User: What is this target, and where does the binder sit on it?

Target sequence: MTLHYQLMRTHTALGRRIFARAQKELGLSSGQPKVLDALLENEGSDQKTLAKLCEIEQATLGNIIMRMEENGLVERRQKAGNRRSFYVYLTEHGKTVAEQMKVIFDEEDTNALQLLSKDEQQLAEELLDKIWQGINNISGGDKA

Starting binder: MSEAEEIRELINEVEGLAVFWGLDNKPSSELMNRLREAVDKGEDDEAVYEALIDYLNEHAGYMPEEAEEMIEKIKKVRASS

Modelled complex:
Amino acid sequence: MTLHYQLMRTHTALGRRIFARAQKELGLSSGQPKVLDALLENEGSDQKTLAKLCEIEQATLGNIIMRMEENGLVERRQKAGNRRSFYVYLTEHGKTVAEQMKVIFDEEDTNALQLLSKDEQQLAEELLDKIWQGINNISGGDKA
Amino acid sequence: MSEAEEIRELINEVEGLAVFWGLDNKPSSELMNRLREAVDKGEDDEAVYEALIDYLNEHAGYMPEEAEEMIEKIKKVRASS
């Protein structure tokens, strides 16, 4: 069994459960849960920073934020003296929805981890992080 | 809702699926924006429908049920236009 297959099937299985709940319980479109999750911990980020946190393109984030603002989930503010940057904040409704979405994420994570001991859960997180770092440092040989 | 508005919503929905499933990258972002520009100019709607379906088919392995449902939605909008 290969790494790319295991990652793909695990991501698909977990994502399917989360997607169905976000849509059915909260009425969210599929782009919004990731943005809400990022905003809950990073309210007041500019759109460039938020796109990096979500690991999506800045233009893509801009389109999603515009629709979220239209639906009353977020608002964009400018800071005095900076006319070219918008900072993104949750509305009161948006904060309520973001917290409900966090509950969905936490519950589905807990369900996914139910066969692992606490030590195994911590090890799995550490191993996935090392794998992610390895993928993102493919050309980064150590000179020292 | 106008036909152009309906097509824009389809583009938004496919873009949202790309975001949710971790598939958004520069090529996909540029595709979605090119399709929006085509819709804004009132150009070849059939090419827009086909490009969205092609994108979903290309990435269906990550989201097979979601891709199929979205393709069916696109076909219904296309058939009613």

Expert: The target is a MarR family DNA-binding transcriptional regulator from Bacillota. Its site includes a helical stretch from M8 to F19, the region from S30 to K34, and a loop and helix from E55 to R67. The 81-residue minibinder meets it mainly through helix 1, with further contacts from the following loop and helices 2 to 4. Nothing here is measured: all structures and effects on binding are a model's predictions.

User: Each design is compared with the best so far, the baseline. How does the swap N12T in binder helix 1 fare?

Expert: It is predicted to be very damaging. Binder N12 lies against target R67 and hydrogen-bonds to it, whereas with threonine the binder cannot be placed reliably. The shorter, branched side chain may fail to reach R67, but that is only an inference.

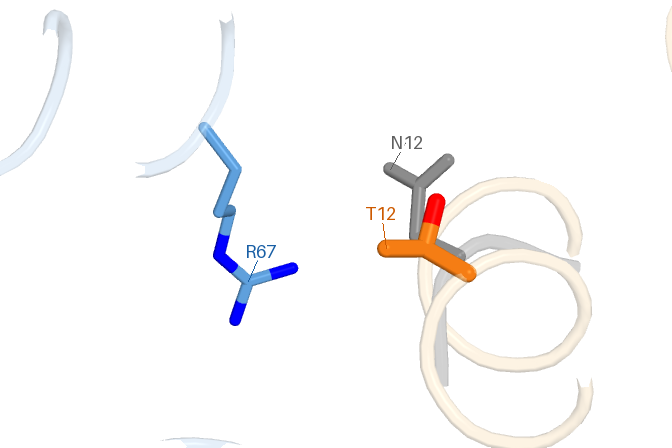
Binder swap N12T beside target R67, with the old side chain gray, the new one orange and target residues blue. Each close-up shows one of several predicted models, with close polar atoms joined by dashes; the text follows the consensus of the predictions, so the two can differ.

User: What about F20N, further along helix 1?

Expert: This design ranks far higher and becomes the baseline. The phenylalanine rests against target G15, I18, F19, S30 and P33. Asparagine still touches F19 and S30, and adds hydrogen bonds to S30 and the G31 backbone. Binder V19 also gains packing against target K34, and binder W21 against target F19. A small amide probably satisfies the polar groups of this target loop while letting its neighbors settle in.

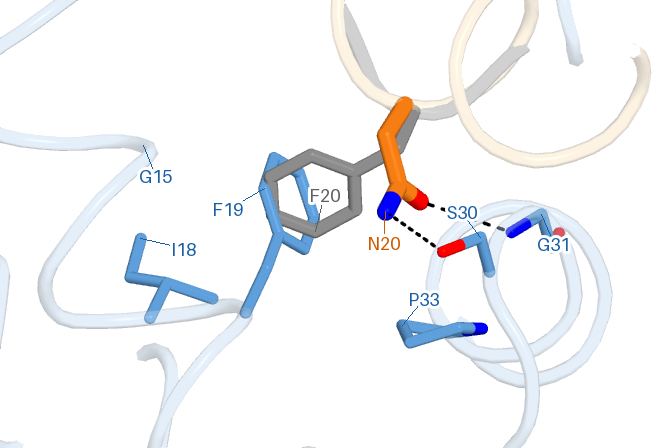
Binder swap F20N among target G15, I18, F19, S30, G31 and P33.

User: And Y62F in helix 3 with E65I in helix 4?

Expert: The pair is predicted to be tolerated, with no gain, so it is not kept. Binder residue 62 retains its backbone hydrogen bond to target T12 and, as phenylalanine, meets target M8. Isoleucine at 65 still leans on target R16 but gives up the salt bridge. Either both changes matter little or they offset each other.

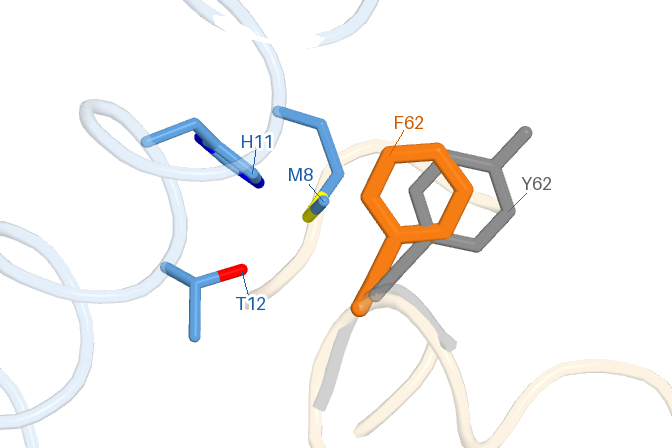
Binder swap Y62F near target M8, H11 and T12.

User: What happens with N12E and E65Y together?

Expert: The design ranks lower than the baseline. Glutamate at 12 adds a salt bridge to target R67, while tyrosine at 65 stays against target R16 but loses the one there. Exchanging one charge pair for another does not pay here, though neither swap can be singled out.

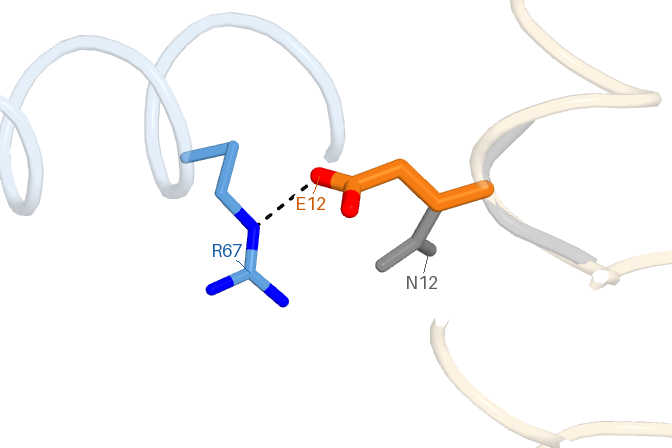
Binder swap N12E next to target R67.

User: How does G16D in helix 1 do?

Expert: It is computed to be strongly unfavorable. Binder G16 makes a backbone-to-backbone hydrogen bond with target G31, and the aspartate version has no dependable placement. Backbones this close probably leave little room for a side chain, especially a charged one.

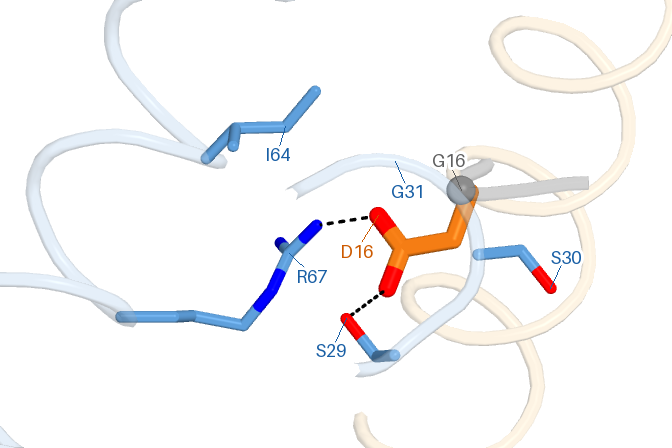
Binder swap G16D with target S29, S30, G31, I64 and R67.

User: What of N25R, in the loop after helix 1, with R36D in helix 2?

Expert: Together they rank far lower. In the baseline, binder N25 only grazes target E57, and binder R36 lies against target N63. The swaps add one charge and reverse another, but the resulting complex is too uncertain for contacts to explain the drop.

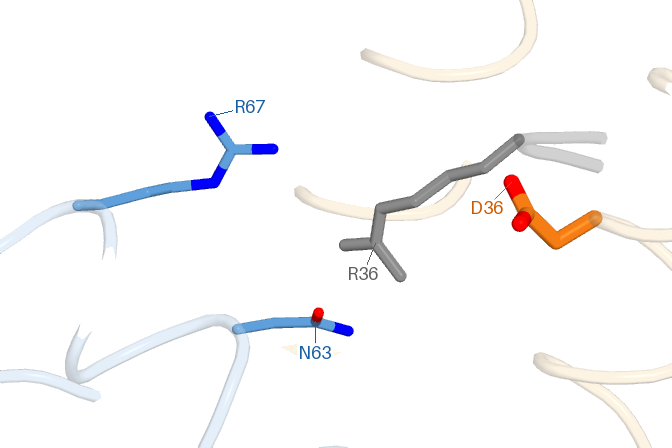
Binder swap R36D near target N63 and R67.

User: Suppose N20F is combined with D24P in that loop?

Expert: The combination is predicted to be very damaging. Phenylalanine regains target G15 and I18 but forfeits the hydrogen bonds to S30 and G31. Binder D24 sits against target I56, E57 and T60, hydrogen-bonding to the E57 backbone and to T60, while proline holds no lasting contact. Binder L17 picks up target F19, and binder N25 picks up target E55 and I56, apparently without making up for the two lost polar anchors.

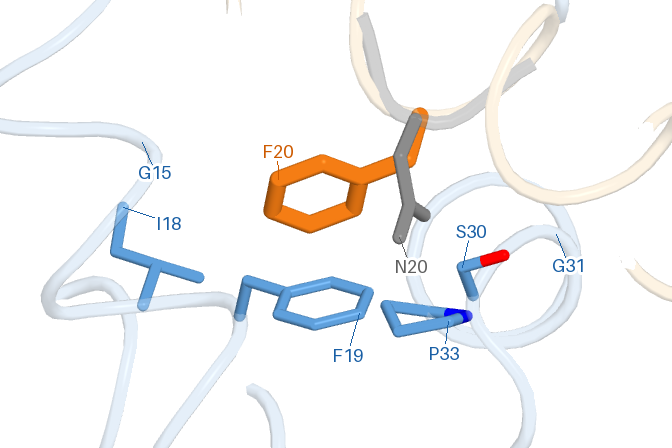
Binder swap N20F among target G15, I18, F19, S30, G31 and P33.

User: How about E15L in helix 1 with K26R in helix 2?

Expert: This design ranks far lower. Binder E15 touches target T60 and hydrogen-bonds to target N63, while binder K26 merely brushes target E57. Leucine's side chain cannot make that bond, which is a plausible cause, but with two swaps and no trustworthy model of the complex, the cause stays open.

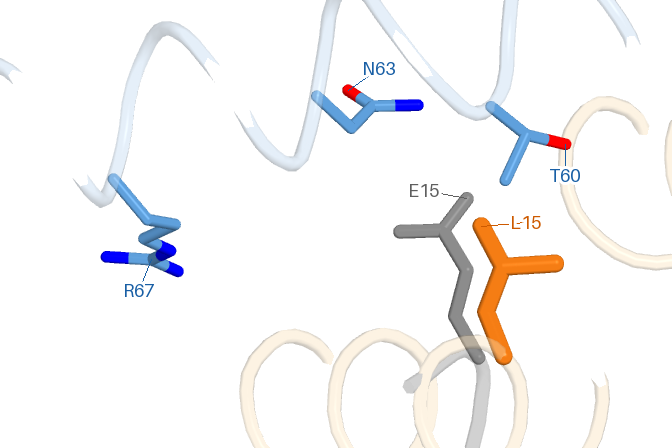
Binder swap E15L facing target T60, N63 and R67.

User: What does W21D in helix 1 do?

Expert: It is computed to be highly unfavorable. The tryptophan spreads over target H11, T12, G15, R16 and F19, and its backbone hydrogen-bonds to H11. Aspartate hardly reaches H11, and the bond between binder G16 and target G31 disappears too. Binder M63 and E66 gain some contacts, but these seem a poor substitute for a broad ring covering the target helix.

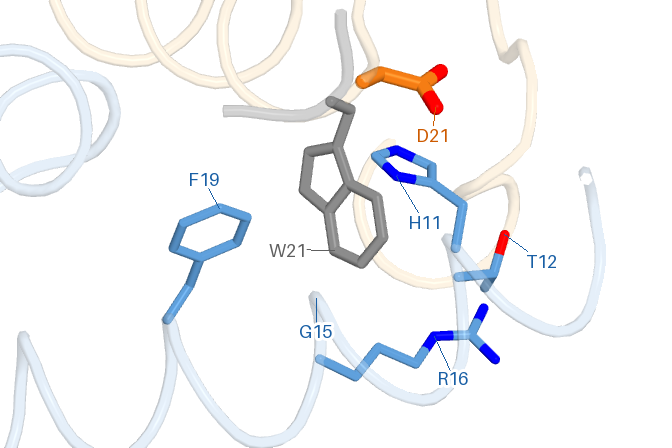
Binder swap W21D against target H11, T12, G15, R16 and F19.

User: And L17T, in the same helix?

Expert: It ranks about level, and the baseline keeps leucine. Binder L17 rests on target S30, which threonine only skims, so that packing appears to contribute little.

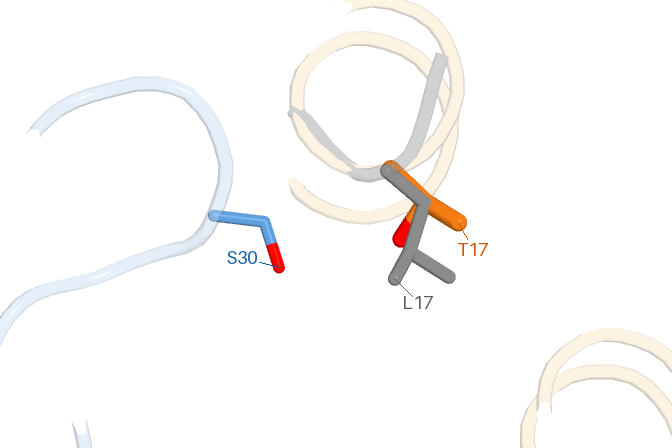
Binder swap L17T beside target S30.

User: What about S29A in binder helix 2?

Expert: The swap is predicted to be tolerated, though it is not carried forward. Alanine keeps the contact with target E57 and drops serine's hydrogen bond to target T60, suggesting that this bond is dispensable.

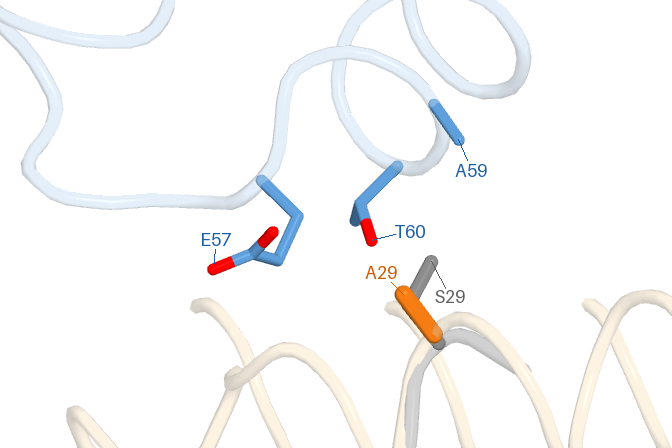
Binder swap S29A near target E57, A59 and T60.

User: How do G61P and Y62V in helix 3 fare?

Expert: They are predicted to be advantageous, and both join the baseline. Glycine at 61 grazes target M8, and proline grazes M8 and T12. Valine at 62 keeps the backbone hydrogen bond to T12. Such small contact changes do not explain the gain. Proline might stiffen the local backbone, but neither swap appears alone.

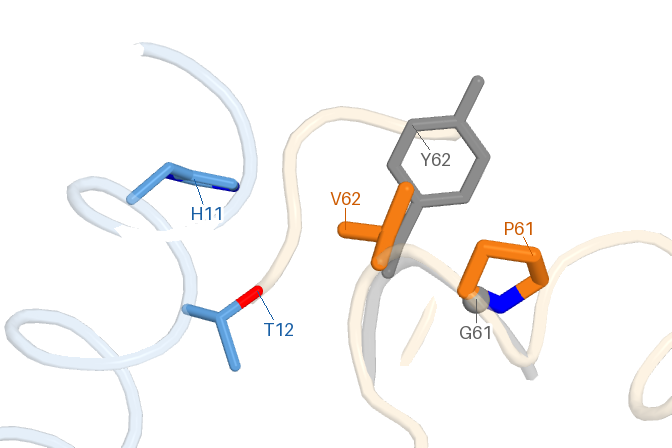
Binder swaps G61P and Y62V near target H11 and T12.

User: What comes of N33I in helix 2?

Expert: It ranks higher and is the new baseline. Binder N33 hydrogen-bonds to target N63, whereas isoleucine just brushes target A59. The bond from binder S29 to target T60 also goes. The design improves while losing hydrogen bonds, so the contacts offer no clear reason.

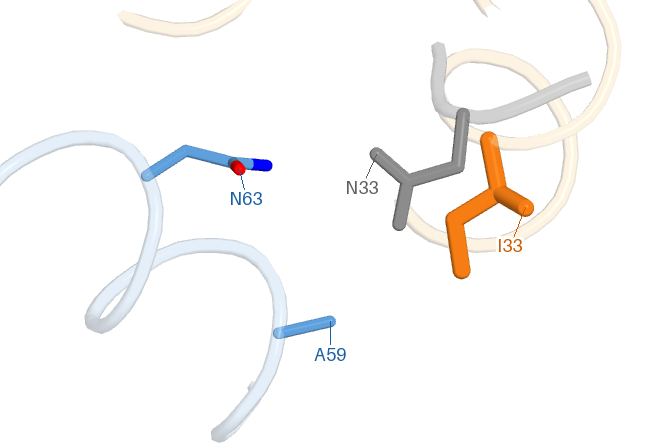
Binder swap N33I with target A59 and N63.

User: And D24M in the loop?

Expert: That is computed to be strongly unfavorable. Methionine still lies against target I56 and T60, but loses aspartate's hydrogen bonds to T60 and the E57 backbone. A new bond from binder E15 to target T60 does not compensate. This spot seems to need a compact hydrogen-bond acceptor more than hydrophobic bulk.

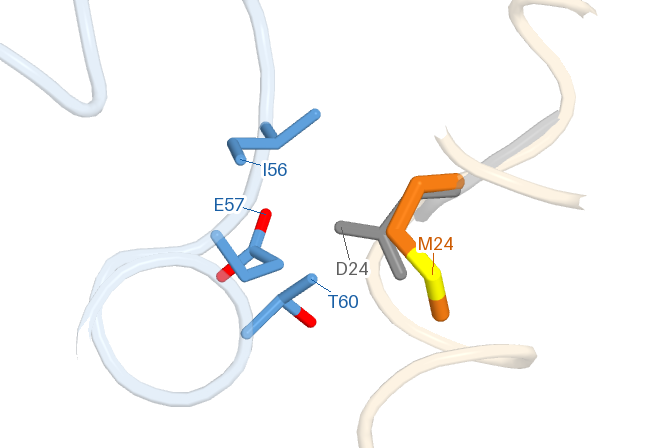
Binder swap D24M against target I56, E57 and T60.

User: How does I33S compare?

Expert: It ranks about the same, so isoleucine stays. Serine gives up the faint touch on target A59 and finds no stable partner. The earlier gain at this position may therefore owe more to removing asparagine than to adding a hydrophobic group.

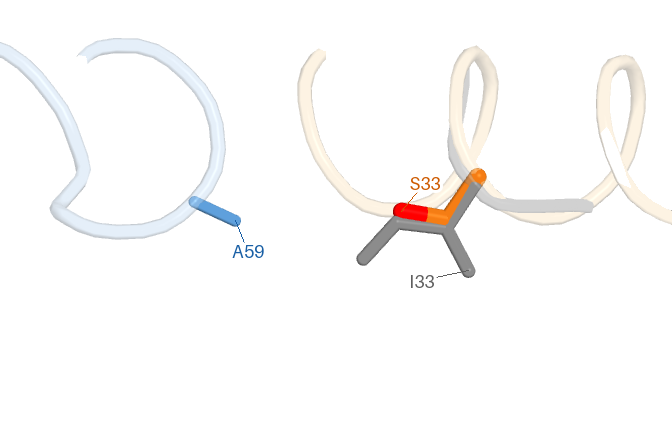
Binder swap I33S near target A59.

User: What about N20F together with W21F?

Expert: The pair is predicted to be severely damaging. Position 20 trades its hydrogen bonds for packing. At 21, the smaller ring keeps the backbone bond to target H11 but covers only target G15. Binder E15 also loses target N63, and binder G16 its bond to target G31. This design cannot separate the costs of the two swaps.

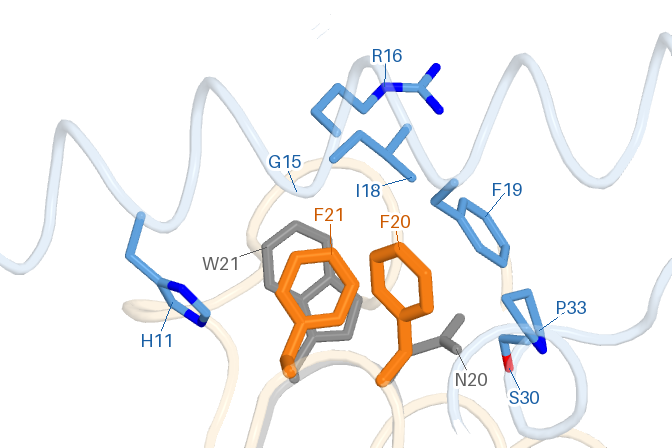
Binder swaps N20F and W21F among target H11, G15, R16, I18, F19, S30 and P33.

User: What does S29Q do in the binder?

Expert: It ranks lower. Glutamine keeps the contact with target E57, and adds packing on target A59 and a hydrogen bond to its backbone. The added contacts do not account for the decline, though fixing a long, flexible side chain in place may carry a cost that serine and alanine avoid.

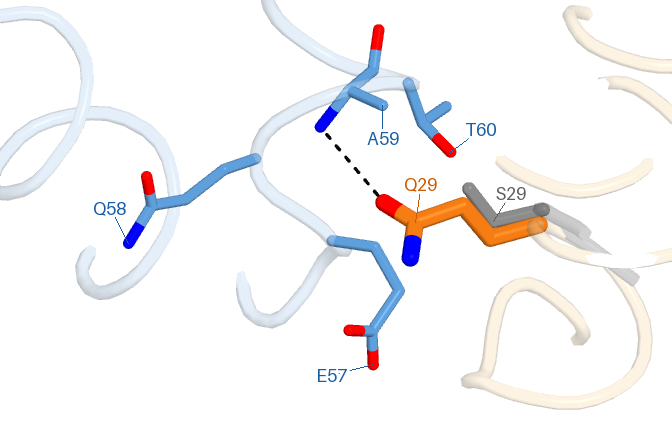
Binder swap S29Q beside target E57, Q58, A59 and T60.

User: And N20F by itself?

Expert: Alone, it is computed to be very unfavorable. The ring reaches target G15 and I18, and binder L17 gains target F19, but asparagine's hydrogen bonds to target S30 and G31 vanish. So do those from binder G16 to target G31 and from binder E15 to target N63, as if the ring displaces helix 1. This swap could thus account for much of the drop in both paired designs containing it.

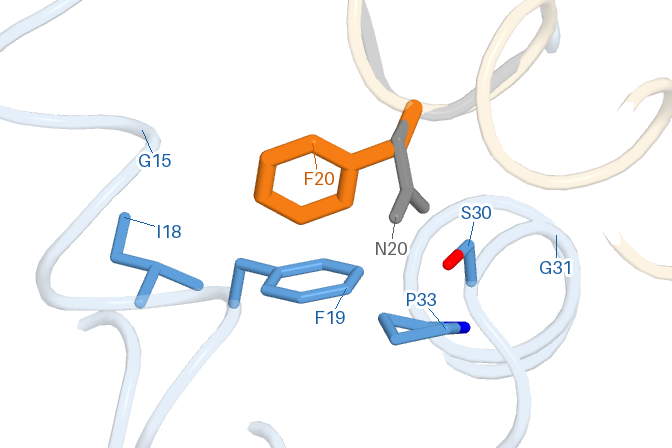
Binder swap N20F with target G15, I18, F19, S30, G31 and P33.

User: Which design is best overall?

Expert: The one carrying F20N, N33I, G61P and Y62V. It ranks far higher than the start, and its interface is predicted with confidence.

Final binder: MSEAEEIRELINEVEGLAVNWGLDNKPSSELMIRLREAVDKGEDDEAVYEALIDYLNEHAPVMPEEAEEMIEKIKKVRASS

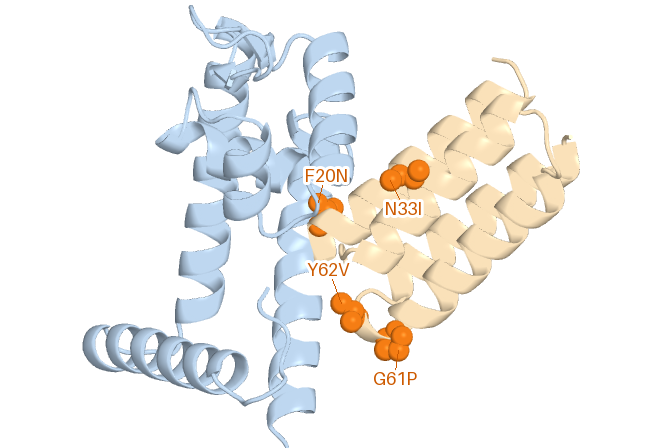
The final complex, with the target pale blue, the binder pale orange and side chains that differ from the start as orange spheres.

User: So what does this target want from a binder?

Expert: The predictions favor a helix fitted closely to the target's S30 and G31 loop, with glycine at binder position 16 and a small hydrogen-bonding amide at 20. They favor tryptophan at 21, covering the target helix from H11 to F19, and aspartate at 24, bonding to target E57 and T60. The best design also keeps polar N12 and E15 facing target R67, and V19 against target I56 and I64, though no swap probes that valine.

At the margins, the predictions favor proline and valine together at binder 61 and 62, and accept isoleucine or serine at 33, leucine or threonine at 17, and serine or alanine at 29. They disfavor threonine at 12, aspartate at 16 or 21, phenylalanine at 20, methionine at 24 and glutamine at 29. Above all, they favor keeping the hydrogen bonds from positions 20 and 24 to the target's loops over trading them for hydrophobic bulk.